A nanobody against a thiamine-binding domain protein from Nitrospinota

The surface this nanobody covered was made of two helices, a short loop and the side of a strand, with small nonpolar residues in the middle and charged ones around them. It belongs to a thiamine-binding protein domain-containing protein from Nitrospinota.

Target sequence: MATFNVLIVAEFNGIAEEAEKEVFLRLEEACFERIPTLSRAWEIKLDAPDEAEAKNDAIEKFVNVCRTNPFELRMVVQSGTGLVIRRKKEFEP

Starting nanobody: QVQLQESGGGLVQPGGSLRLSCAASGTTSSFEVMGWYRQAPGKERELVASILSPRNIKYAESVEGRFTISRDNVKNTLYLQMNSLKPEDTAMYYCRDIFRDSWGQGTQVTVSS

Modelled complex:
Amino acid sequence: MATFNVLIVAEFNGIAEEAEKEVFLRLEEACFERIPTLSRAWEIKLDAPDEAEAKNDAIEKFVNVCRTNPFELRMVVQSGTGLVIRRKKEFEP
Amino acid sequence: QVQLQESGGGLVQPGGSLRLSCAASGTTSSFEVMGWYRQAPGKERELVASILSPRNIKYAESVEGRFTISRDNVKNTLYLQMNSLKPEDTAMYYCRDIFRDSWGQGTQVTVSS
Repeated sequence: MATFNVLIVAEFNGIAEEAEKEVFLRLEEACFERIPTLSRAWEIKLDAPDEAEAKNDAIEKFVNVCRTNPFELRMVVQSGTGLVIRRKKEFEP
Repeated sequence: QVQLQESGGGLVQPGGSLRLSCAASGTTSSFEVMGWYRQAPGKERELVASILSPRNIKYAESVEGRFTISRDNVKNTLYLQMNSLKPEDTAMYYCRDIFRDSWGQGTQVTVSS
């Protein structure tokens, strides 16, 4: 068993505004941490025997939160044992 | 299917402590994310704390540093240790299995001088 940091970036195509707010709230309640430098990215820490099971577990949890609302979910998932690096840079003319 | 039973509520003076328990029955292999919620009169139900693992815990800002969520996987019991209680902590407290969207019946906590 190891602790993995699983990154999820998602699109919520066709979701109603109120349903999106509900999904985001439930993701936070389910210990998904929204990545503040992006609009639709989350991180979750999971204990799993390997990286593949950590990813599958994260996907299942994320989908479980989403499935009560009609929309198309698209997502990319990556994991590792290191922290997700977050950067914000403002570029001015 | 999981069934949840809260206990440990009661009347306590400001500054006091209570420990809430939530016993779970049914399948224990599906204990994923558990949470404590509360609802004060005239207010919406709000998350107090949730736990995925001992290293992945979330608290509401209003209770951080005062409340501690934990669980015992051998006893299938979720706990909420509430210290330094304030009158604004008065509410019905509910245990929830977040992924199954299953709720207990609630236990009343009243903080009053």

All structures and changes in binding described here were predicted, not measured. Numbering runs sequentially along each chain rather than by an antibody scheme, and every edit was to the binder.

At the outset, binder Y37, L47, S50 and R96 surrounded target E29. CDR2 lay over target C31 and the strand, while CDR3 covered target A30 and reached both helices. This design served as the current lead.

The first mutant was I51A+K58R, in CDR2. I51 grazed target C31, and K58 formed a salt bridge with target E28. Incorporating the pair was predicted to reduce affinity, and no reliable pose emerged. Arginine keeps the charge, so its shape, or lost support from isoleucine, may have been responsible.

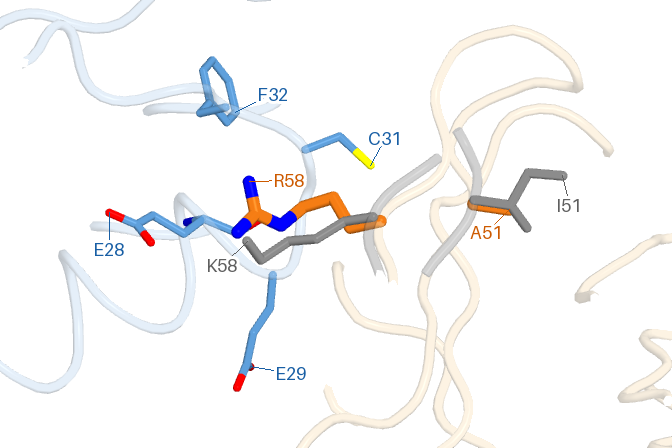
I51A+K58R near target E28, E29 and C31, with old side chains gray, new ones orange and target residues blue. Each close-up shows one of several predicted models, with close polar atoms joined by dashes; the text goes by what most predictions agree on, which may be fewer bonds.

I51P+I98L changed I51 again, along with CDR3's I98, which rested on target E29 and A30 and hydrogen-bonded through its backbone to target R26. In this variant, modelled binding was weaker than in the current lead, with no dependable pose. Proline may have distorted the base of CDR2.

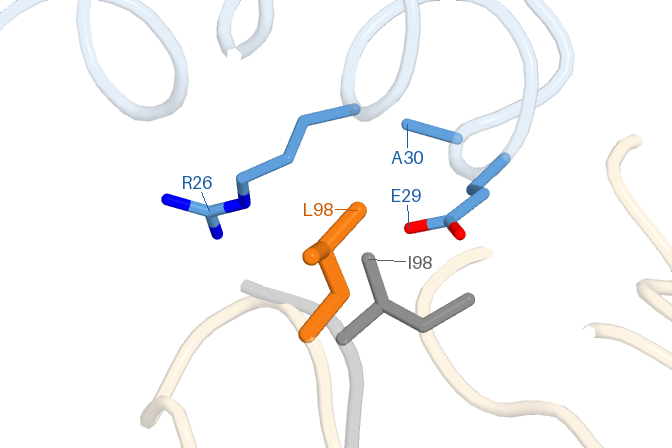
I98L overlaid on the earlier pose, beside target R26, E29 and A30.

I98D+F99D replaced I98 and its neighbor F99, which lay against target A30, K61 and V65. With these edits, predicted affinity fell and the binder could not be placed confidently. Adjacent carboxylates would remove nonpolar cover and bring negative charge close to target E29.

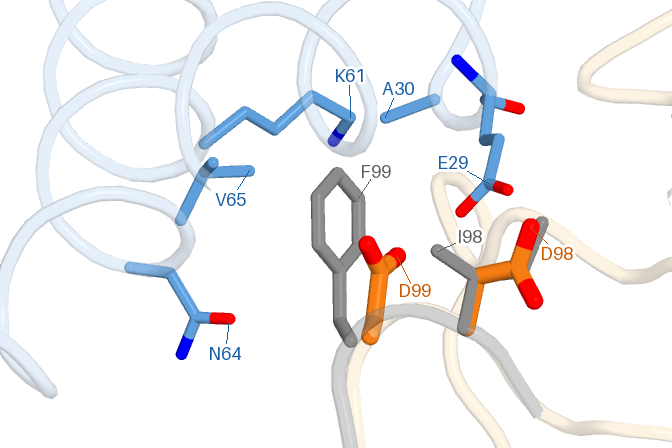
I98D+F99D overlaid on the earlier pose, near target E29, A30, K61 and V65.

N56E+I98D paired the same aspartate with an edit at CDR2's N56, which touched target C31 and hydrogen-bonded to the backbone of target K45. Bearing both, the binder was expected to bind less strongly, and its pose was uncertain. The recurring I98D was a plausible suspect, though never tested alone.

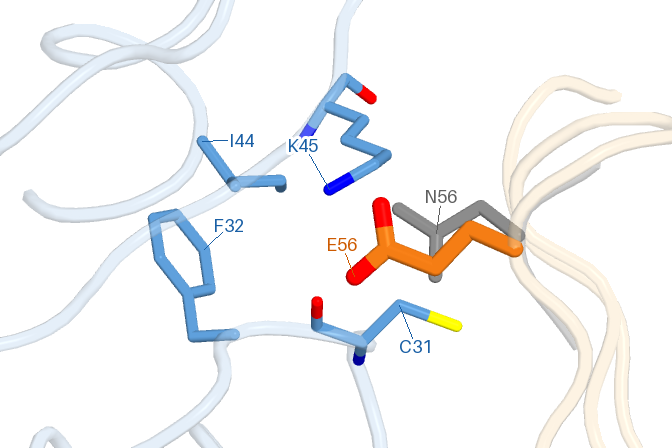
N56E overlaid on the earlier pose, near target C31, I44 and K45.

E32G+I51V shortened I51 and removed CDR1's E32 side chain, which bridged to target K61 but sat near the like charge of target D57. The edits were predicted to leave affinity about the same, and were not kept. G32 made no steady contact, V51 still brushed target C31, and binder F99 left target A30. Losing an attraction and a repulsion together may have cancelled out.

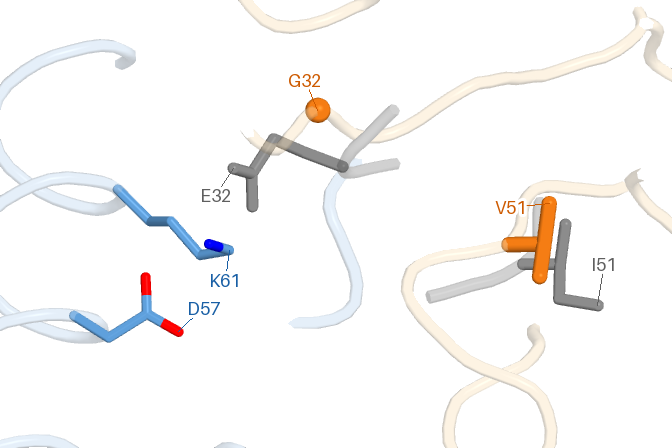
E32G+I51V, with target D57 and K61.

L52Y+N56H altered N56 and CDR2's L52, which nestled against target C31 and I44. The computed interaction was weaker than the current lead's, with no convincing pose. Two rings may have been too much for this patch.

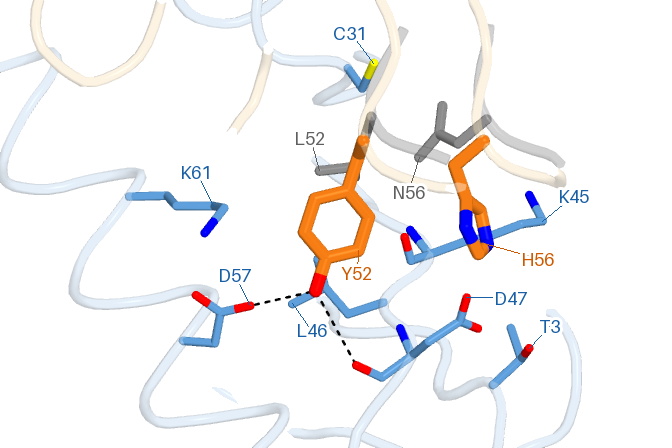
L52Y+N56H near target C31, K45, L46 and K61.

S50W+N56R changed N56 along with CDR2's S50, a hydrogen-bond partner of the target E29 backbone. Predicted affinity dropped, and no trustworthy complex formed. Tryptophan probably could not fit where serine approached the target so closely.

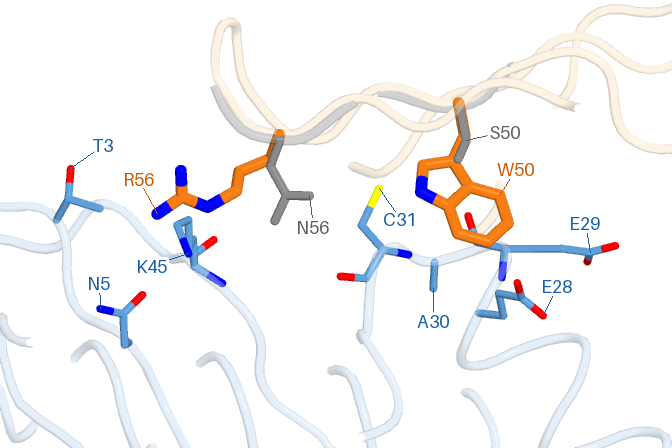
S50W+N56R overlaid on the earlier pose, near target E29, C31 and K45.

N56Q+K58N involved the CDR2 contacts with target C31, K45 and E28. So edited, the binder was modelled to bind less strongly, without a settled pose. Asparagine could not preserve the salt bridge to target E28, and glutamine may have overreached the strand.

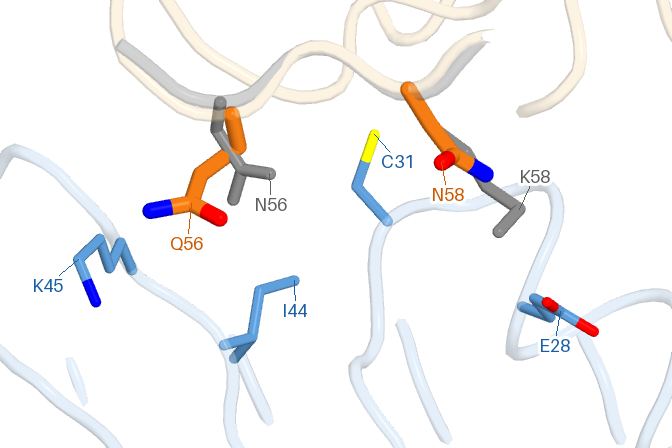
N56Q+K58N overlaid on the earlier pose, near target E28, C31 and K45.

N56V+F99E replaced the amide beside the target's strand and the ring on target A30, K61 and V65. Incorporating them was predicted to boost affinity greatly, and this became the current lead. V56 packed against target C31 and K45. E99 formed a salt bridge with target K61 and a backbone hydrogen bond to target R26. Binder D101 also paired with target R26, and binder L52 reached target K61. Better charge matching likely helped, though the two edits were not separated.

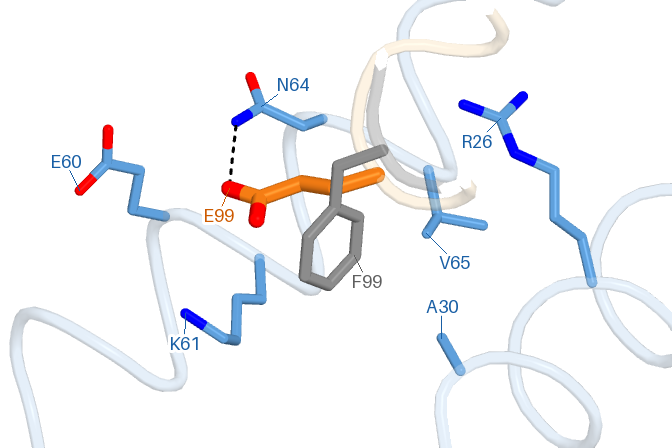
F99E among target R26, A30, K61, N64 and V65.

R55G+I98L changed I98, still on target E29 and A30, and CDR2's R55, which hydrogen-bonded to target T3 and bridged to target D47. Modelled binding was far weaker than in the current lead, and no reliable pose remained. Glycine would forfeit both arginine contacts and might loosen the loop.

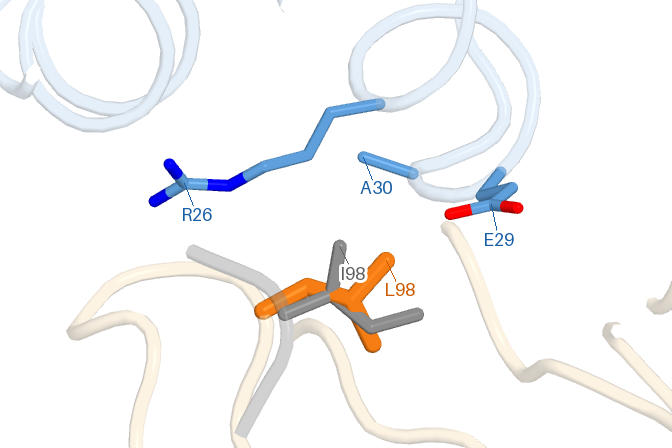
I98L overlaid on the earlier pose, with target R26, E29 and A30.

R55G+R96K combined that glycine with an edit at CDR3's R96, which formed a salt bridge with target E29 while lying against the like-charged target R26. Predicted affinity fell steeply, again without a credible pose. The repeat cast suspicion on R55G, although lysine might also have served target E29 poorly.

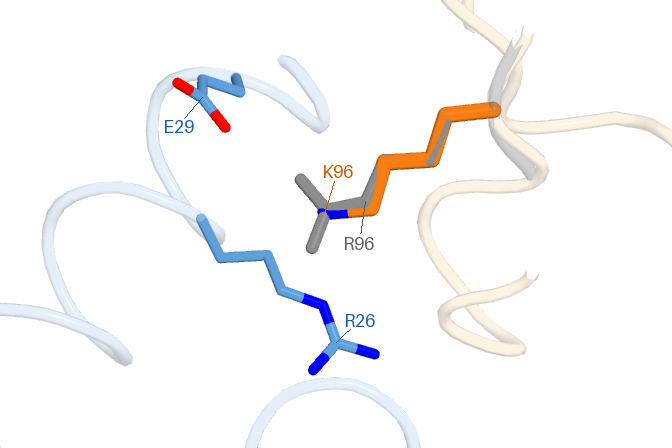
R96K overlaid on the earlier pose, between target R26 and E29.

S29A+D101N changed CDR1's S29, which had no steady target contact, and CDR3's D101, the partner of target R26. Bearing these substitutions, the binder was expected to bind more strongly, and it became the current lead. A29 stayed clear of the target, while N101 still touched target R26 without the salt bridge. The contacts did not explain the gain.

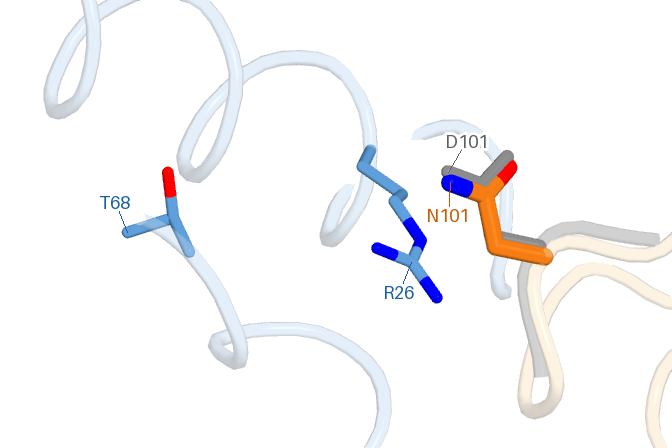
D101N beside target R26 and T68.

S50R+I98W enlarged the serine at the target E29 backbone and the isoleucine over target E29 and A30. This was predicted to reduce affinity sharply, and the binder found no clear placement. Crowding at the center of the site was the likely cause.

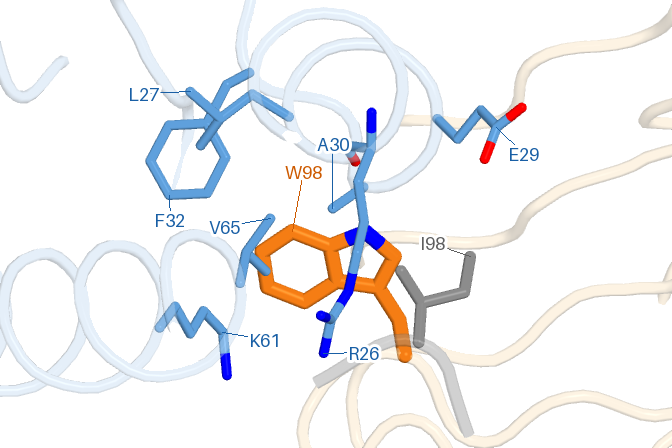
I98W overlaid on the earlier pose, near target R26, E29, A30 and V65.

F31D+I98L revisited I98 together with CDR1's F31, whose backbone hydrogen-bonded to target K61. Computed binding was about as strong as in the current lead, which stayed. D31 kept that bond but approached the like-charged target D57. L98 still covered target E29 and A30, although binder positions 98 and 99 lost their backbone bonds to target R26, and binder K58 regained its bridge to target E28. Leucine thus seemed tolerable, pointing to I51P and R55G in the earlier pairings.

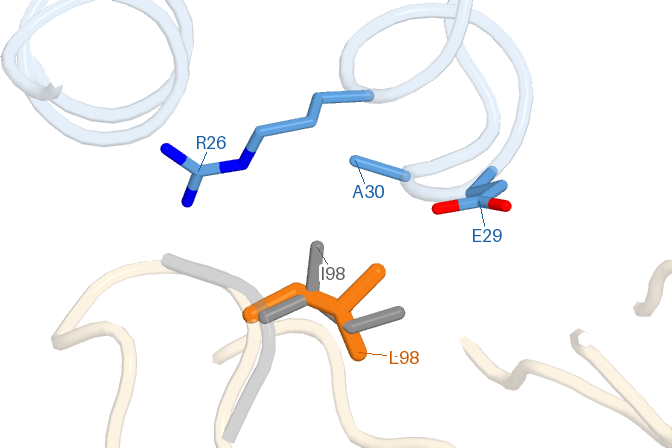
I98L against target R26, E29 and A30.

L52F+R96T replaced L52, by then touching target C31, I44, L46 and K61, and the arginine paired with target E29. With both edits, predicted affinity plunged and the pose was indeterminate. Threonine could not make the salt bridge, and phenylalanine may have crowded the leucine's niche.

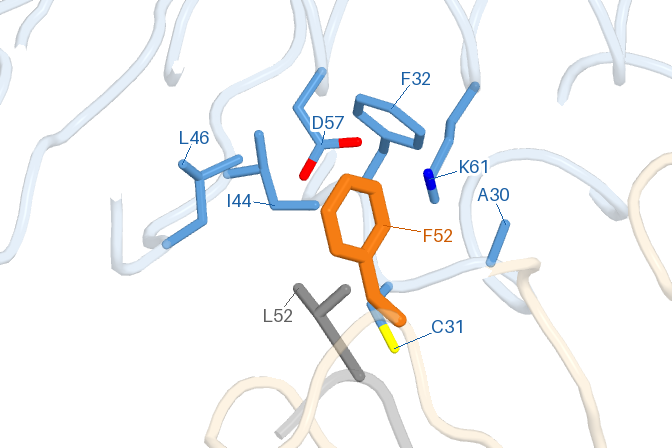
L52F near target C31, I44, L46 and K61.

L52N+N101Q changed the same leucine and the asparagine resting on target R26. The binder was modelled to bind more strongly, and this became the current lead. N52 stayed against target C31 and I44 while hydrogen-bonding to target K61 and the target A30 backbone. Q101 reached the backbone of target R67. Elsewhere, binder E99 hydrogen-bonded to target N64, binder V56 shifted from target K45 to I44, and binder I98 let go of target R26 and E29. The leucine's niche apparently offered polar partners that a small amide could satisfy.

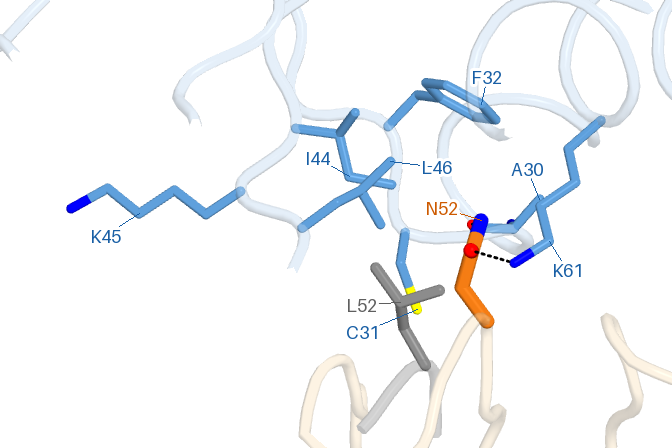
L52N among target A30, C31, I44 and K61.

V33I+N52P altered that new asparagine and CDR1's V33, which sat on target A30 and K61. Incorporating them was predicted to lower affinity. I33 kept the valine's contacts, but P52 retained only target C31. Binder S53 and P54 met the strand around target D47, while binder V56 left target C31 and I44. Proline probably cost the hydrogen bonds and reshaped CDR2.

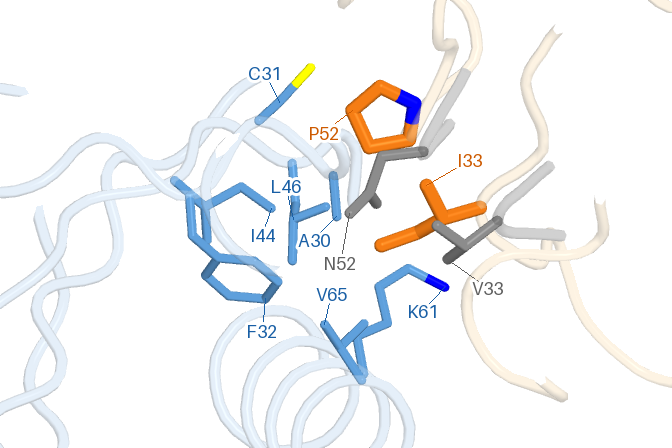
V33I+N52P near target A30, C31, I44 and K61.

V56N+Q101N restored earlier residues in place of V56, on target C31 and I44, and Q101, on target R26 and R67. Modelled binding was about as strong as in the current lead, which was retained. N56 kept the packing and recovered its bond to the target K45 backbone, while N101 lost target R67. Unless the effects offset each other, this hinted that F99E and L52N had mattered more than their partners.

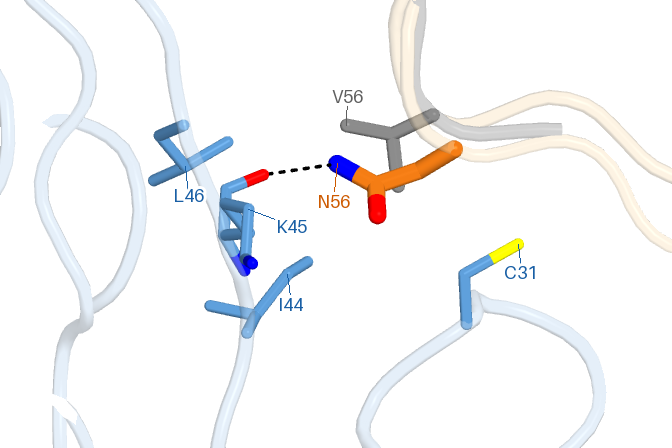
V56N beside target C31, I44 and K45.

N52T+R96K changed the asparagine bonded to target A30 and K61 and the arginine bridging to target E29. With these edits, predicted affinity fell. T52 kept the bond to target A30 but lost target I44 and its side-chain bond to target K61, while K96 only grazed target E29. Either loss could have contributed.

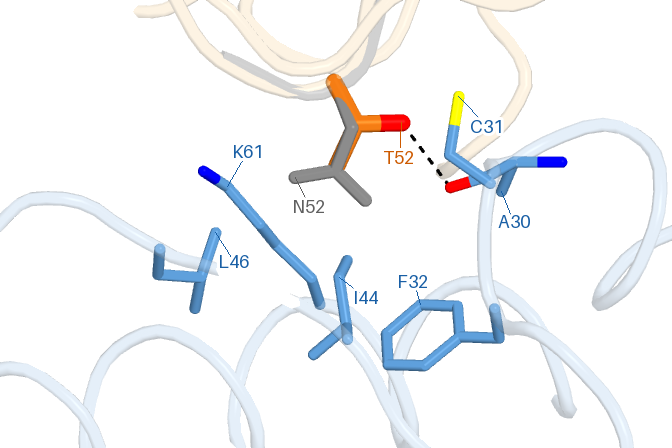
N52T among target A30, C31, I44 and K61.

The best design overall was therefore the L52N+N101Q mutant, carrying S29A+L52N+N56V+F99E+D101Q relative to the start. Its interface was confidently modelled and its predicted binding far stronger.

Final nanobody: QVQLQESGGGLVQPGGSLRLSCAASGTTASFEVMGWYRQAPGKERELVASINSPRVIKYAESVEGRFTISRDNVKNTLYLQMNSLKPEDTAMYYCRDIERQSWGQGTQVTVSS

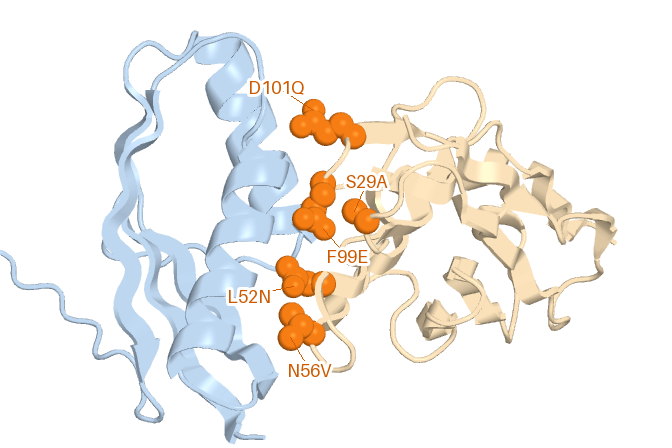
The final complex, with the target pale blue, the binder pale orange and side chains that differ from the start as orange spheres.

Against this target, the predictions favored enclosing target E29 with binder Y37, L47, a small S50 and an arginine at 96, with binder R55 and K58 meeting target D47 and E28. The patch at target A30, C31 and I44 suited modest side chains: aliphatic ones at binder 33 and 98, valine or asparagine at 56, and asparagine at 52, where hydrogen bonds complemented packing. Toward target K61, N64 and R26, the favored binder residues were glutamate at 99 and a neutral amide at 101.

The predictions argued against bulk at binder 50, rings at 52, proline at 51 or 52, aspartate at 98, and giving up either arginine at 55 or 96. Because every mutant carried two edits, each of these preferences remains an inference.